The target was a clan AA aspartic protease from Cyanobacteriota. The site was a patch of β-strands with an adjoining loop, and the binder was an antibody Fv.

Target sequence: MIHGVVNLRREATLSLVVGNYSSGQREFINTVIDTGFDGFLSLPSEIITRLGLPWTISNPATLGDGSEVLFDFYTATVIWDGQYREVDIAASETEPLLGMAMLYGYRLQVDNVEGGIVEIKAL

Starting Fv: VH: QVQLVQSGAEVKKPGASVKVSCKASGYTFTKHHINWVRQAPGQGLEWMGWINPKNGGTDYAQKVQGRVTMTADTSTSTAYMDLRSLRSDDTAVYYCARLLLSSNEGDEDVWGQGTTVTVSS VL: DIVMTQTPLSLSVTPGQPASISCKSSQSDWLIENDAVRYWYLQKPGQPPQLLIYELSKRASGVPDRFSGSGSGTDFTLKISRVEAEDVGIYYCMQEILLLPTFGQGTKVEIK

All structures and binding effects described here came from computation, not measurement. Residues are numbered sequentially along each chain, not by an antibody scheme, and the binder's are marked heavy or light.

In the starting model, CDR-L1 lay against the target's strands, CDR-L3 reached target Val17, Arg26, Phe28 and Tyr84, and the heavy chain added hydrogen bonds. Each round altered the parent, meaning the best design so far.

Round 1 combined heavy Lys31→Phe and Leu101→His. The lysine had grazed target Ser22, and the leucine's backbone had hydrogen-bonded to target Tyr84. The predicted affinity conferred by the pair trailed the parent's by a wide margin. No reliable pose emerged, leaving the cause unclear.

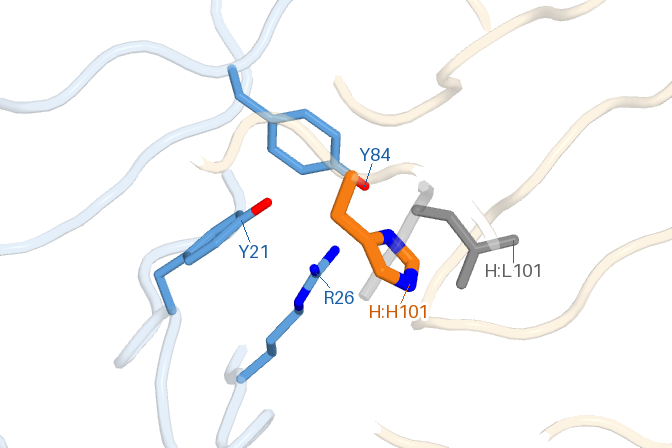
Heavy Leu101→His is shown near target Tyr21, Arg26 and Tyr84, with the old side chain gray, the new one orange and target residues blue. Here and below, any dashes link polar atoms that lie close in one sampled model; the text follows the consensus of the predictions, so the two can differ.

Round 2 made heavy Ser103→Val in CDR-H3, where the serine's backbone had bonded to target Tyr21. The binder bearing it was predicted to engage the target about as tightly as the parent, which stayed in place. Valine rested against target Thr77 and Tyr84, perhaps trading a hydrogen bond for packing of similar worth.

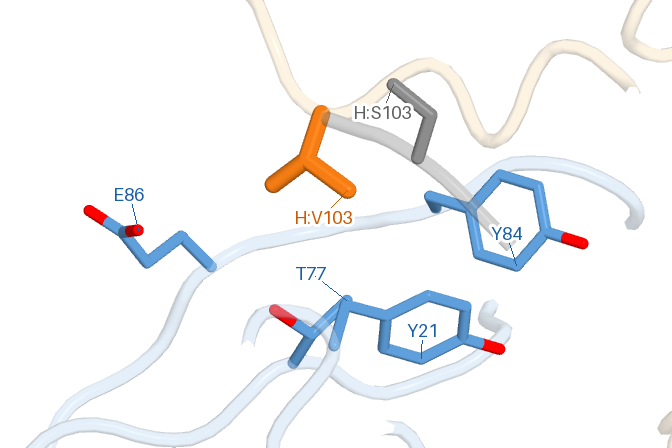
Heavy Ser103→Val is shown with target Tyr21, Thr77 and Tyr84.

Round 3 tested heavy His33→Asn in CDR-H1, where histidine had brushed target Ser23 and Gly24. The model said the swap weakened the interface. The variant could not be placed with confidence, and those faint contacts did not explain the loss.

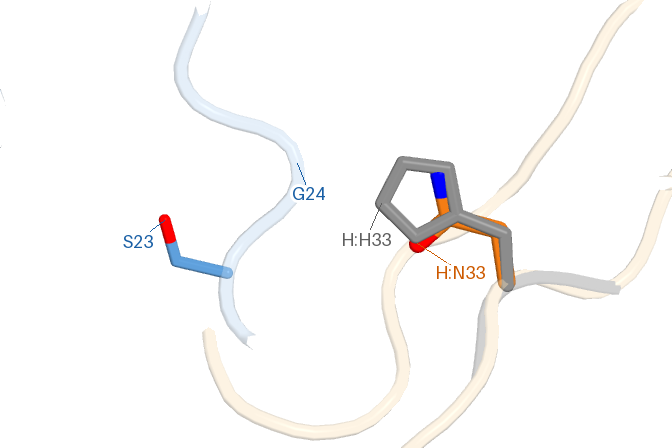
Heavy His33→Asn is shown beside target Ser23 and Gly24.

Round 4 paired heavy Leu101→Val and Glu105→Phe. The leucine had bonded to target Tyr84 through its backbone, while the glutamate had no lasting partner. This variant's predicted affinity stayed about level with the parent's, and neither swap was kept. The valine's backbone bonded to target Arg26 and the phenylalanine met target Tyr21, apparently without net benefit.

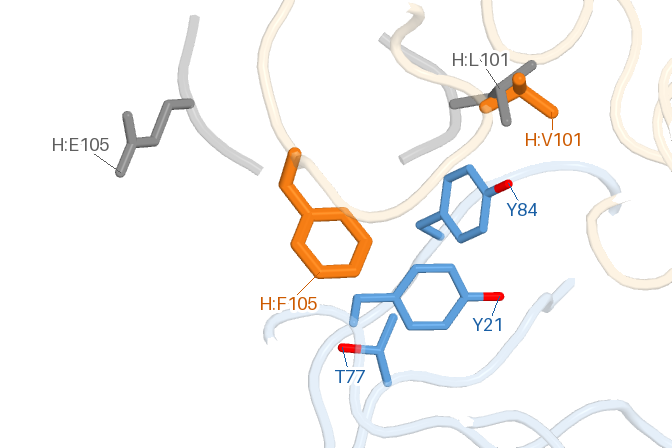
Heavy Leu101→Val and Glu105→Phe are shown with target Tyr21, Thr77 and Tyr84.

Round 5 joined heavy His33→Thr and Asn104→Leu. The histidine had lightly touched target Ser23 and Gly24, and the asparagine target Tyr21. With both introduced, the computed affinity fell sharply, and the pose was uncertain. Together with round 3, this suggested that heavy His33 mattered, although the second swap could have contributed.

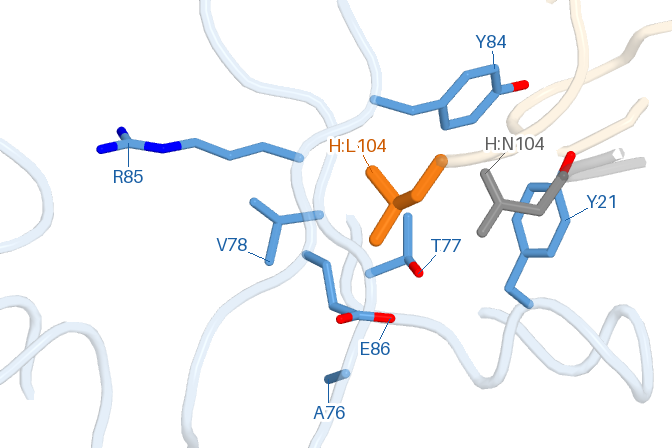
Heavy Asn104→Leu is shown among target Tyr21, Thr77 and Tyr84.

Round 6 tried light Asp35→Phe and Val37→Ser in CDR-L1. The aspartate had lain against target Val17 and Phe28, the valine against target Ile79 and Tyr84. Binding dropped steeply, per the model, which gave no trustworthy pose. The ring may have crowded the strands, or serine may have given up nonpolar packing.

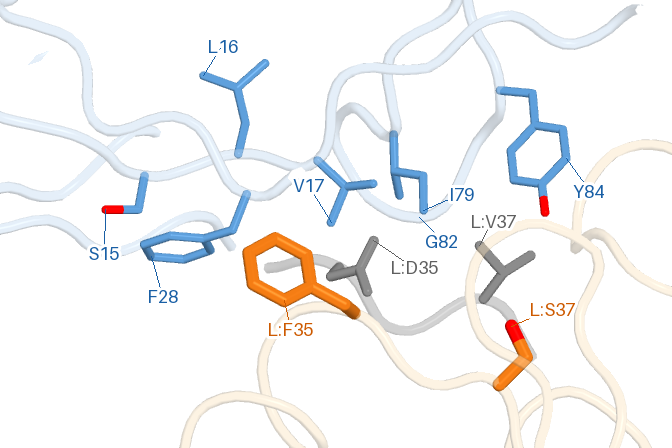
Light Asp35→Phe and Val37→Ser are shown with target Val17, Phe28, Ile79 and Tyr84.

Round 7 combined heavy Asn104→Trp and light Val37→Tyr. The asparagine had skimmed target Tyr21, and the valine had sat against target Ile79 and Tyr84. The modelled affinity of the pair lagged far behind the parent's. No dependable structure resulted, but either large ring might have lacked room.

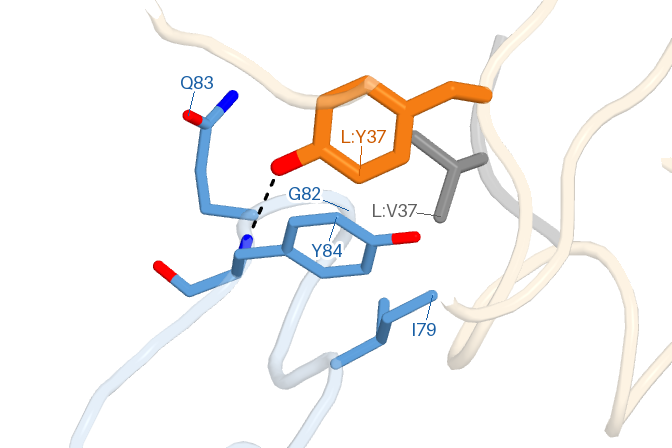
Light Val37→Tyr is shown near target Ile79, Gly82, Gln83 and Tyr84.

Round 8 made light Leu31→Glu and Leu98→Phe. The first leucine had contacted target Ser15, and the second, in CDR-L3, target Val17 and Phe28. The binder bearing both was predicted to engage the target more tightly, and it became the parent. Glutamate touched target Ser15 and Phe28, while phenylalanine nestled among target Val17, Gly19, Asn20, Tyr21, Arg26, Thr77 and Tyr84. Heavy Leu101 gained packing with target Tyr21 and Tyr84, and light Val37 with target Gly82. The broad ring plausibly filled a hollow between strands and loop, though neither swap was tested alone.

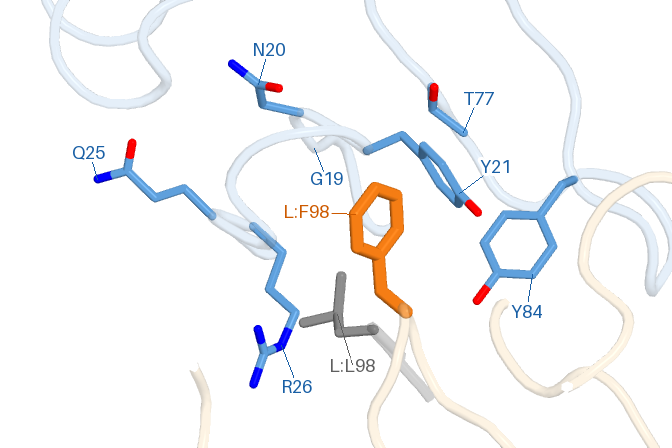
Light Leu98→Phe is shown among target Gly19, Asn20, Tyr21, Arg26, Thr77 and Tyr84.

Round 9 paired light Phe98→Thr and Leu100→Trp, replacing that ring and a leucine resting on target Arg26. The model said the swaps weakened the interface. Threonine reached only target Phe28, and tryptophan found no stable partner. The binder shifted, and heavy Trp50, Asn52 and Asp59 lost contacts with target Gly24, Ser22 and Arg26, respectively. New light-chain contacts with target Tyr84 and Arg26 apparently did not compensate.

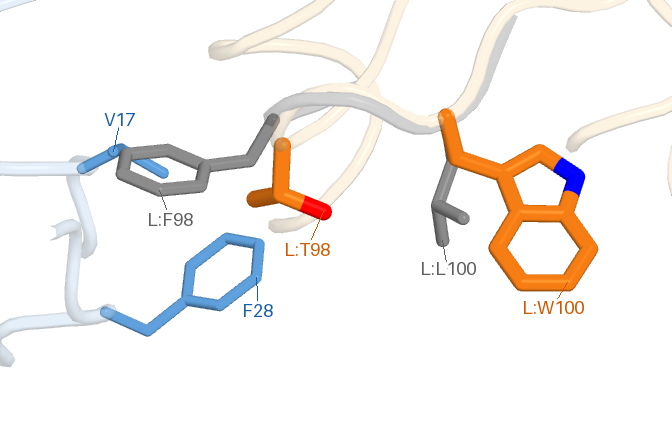
Light Phe98→Thr and Leu100→Trp are shown with target Val17 and Phe28.

Round 10 tested light Leu99→Tyr. The leucine had leaned on target Tyr21 and made a backbone hydrogen bond to target Tyr84. The variant's expected affinity sank below the parent's. Tyrosine touched target Tyr21 and Gly24 and bonded to the former's backbone. Light Phe98 took over the bond to target Tyr84 but lost target Asn20 and Tyr21, so the bulkier neighbor may have unsettled it.

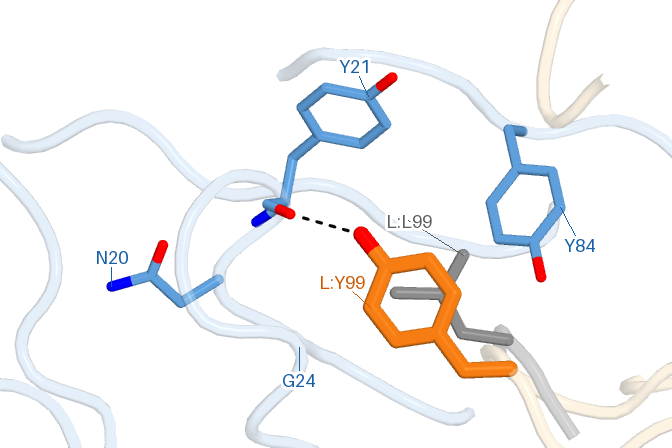
Light Leu99→Tyr is shown beside target Asn20, Tyr21, Gly24 and Tyr84.

Round 11 joined light Asp29→Ser and Asp35→Asn. The first aspartate had no persistent contact; the second had packed against target Leu16, Val17 and Phe28 and bonded to the Val17 backbone. With both introduced, the predicted affinity rose, and this variant became the parent. Serine remained unengaged, while asparagine kept the old contacts and added a bond to the target Ser15 backbone. An amide can both donate and accept hydrogen bonds, which likely suited the strand, though removing either negative charge might also have helped.

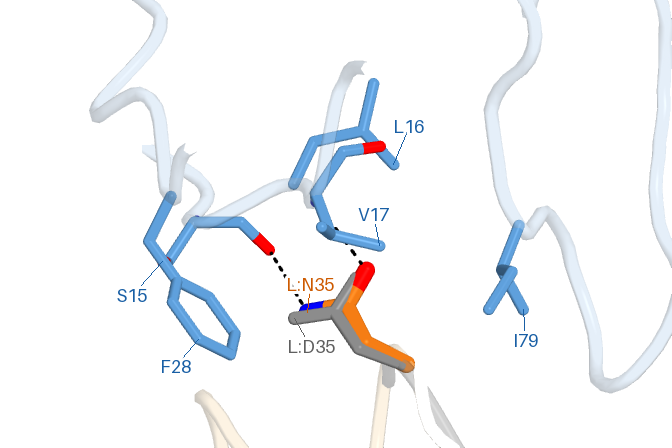
Light Asp35→Asn is shown with target Ser15, Leu16, Val17 and Phe28.

Round 12 tried heavy Gly57→Ala in CDR-H2, where glycine had made no consistent contact. Binding rose, per the model, and the swap was carried forward. The new methyl group met target Ser23, and alanine may also have stiffened the binder's loop.

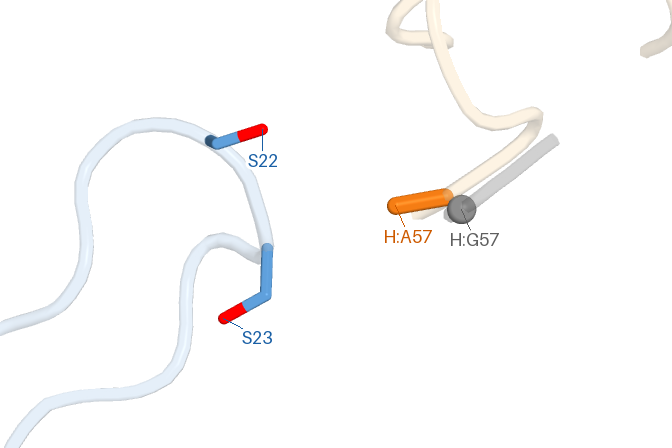
Heavy Gly57→Ala is shown beside target Ser22 and Ser23.

Round 13 made heavy Asn104→Asp, at a residue that had only grazed target Tyr21 and Tyr84. The computed affinity roughly equaled that of the parent, which was retained. Aspartate formed no lasting contact, suggesting a peripheral position that tolerated a charge of similar size.

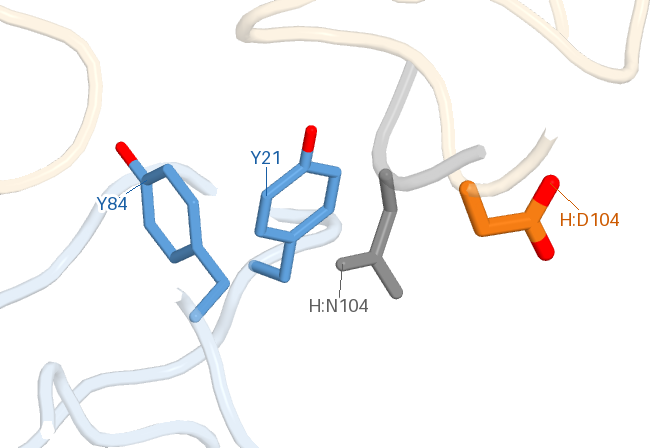
Heavy Asn104→Asp is shown near target Tyr21 and Tyr84.

Round 14 tested light Phe98→Asn. The phenylalanine had occupied the hollow around target Tyr21, Thr77 and Tyr84, with its backbone bonded to target Arg26. The binder bearing this swap was predicted to engage the target far less tightly than the parent. Asparagine touched only target Phe28, and the binder moved. Light Glu96 and Leu99 picked up target Arg26, but heavy His33, Trp50 and Asn52 lost contacts with the target loop. This lone swap suggested that the ring anchored the whole pose.

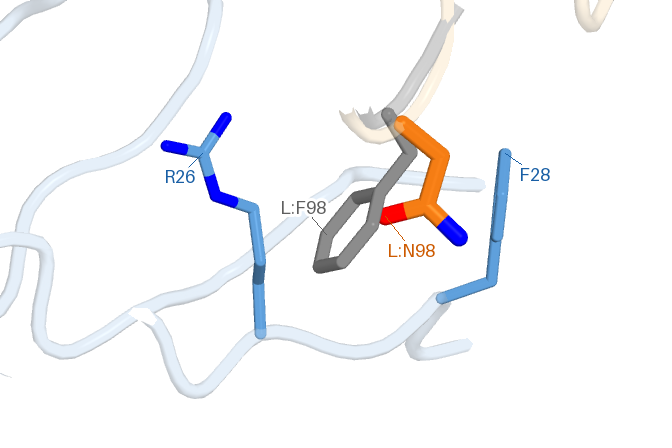
Light Phe98→Asn is shown with target Arg26 and Phe28.

The best design came from round 12 and was predicted to bind far better than the start. It carried heavy Gly57→Ala and light Asp29→Ser, Leu31→Glu, Asp35→Asn and Leu98→Phe.

Final Fv: VH: QVQLVQSGAEVKKPGASVKVSCKASGYTFTKHHINWVRQAPGQGLEWMGWINPKNGATDYAQKVQGRVTMTADTSTSTAYMDLRSLRSDDTAVYYCARLLLSSNEGDEDVWGQGTTVTVSS VL: DIVMTQTPLSLSVTPGQPASISCKSSQSSWEIENNAVRYWYLQKPGQPPQLLIYELSKRASGVPDRFSGSGSGTDFTLKISRVEAEDVGIYYCMQEIFLLPTFGQGTKVEIK

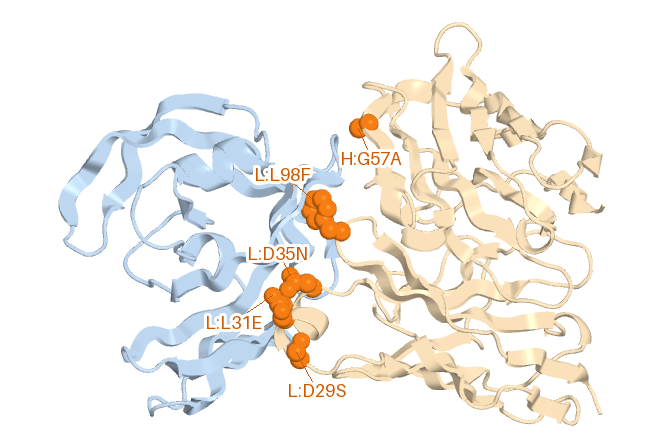
The final complex is shown with the target pale blue, the binder pale orange and side chains that differ from the start as orange spheres.

Against this target, the predictions favored phenylalanine at light 98, seated among target Tyr21, Arg26, Thr77 and Tyr84, with leucines beside it at light 99 and 100. Along the strands, the favored design had an amide at light 35 to bond with the target backbone, a compact nonpolar valine at light 37, and light Trp30 against target His3 and Ile117. At the target loop, the predictions preferred heavy His33 and a small alanine at heavy 57, accompanied by heavy Asn52 bonding to target Ser22 and a salt bridge from heavy Asp59 to target Arg26. They disfavored small polar residues at light 98, tyrosine at light 99 and the replacements tried for heavy His33. Large rings at light 35, light 37 and heavy 104 also looked risky, though each was tested only alongside another swap.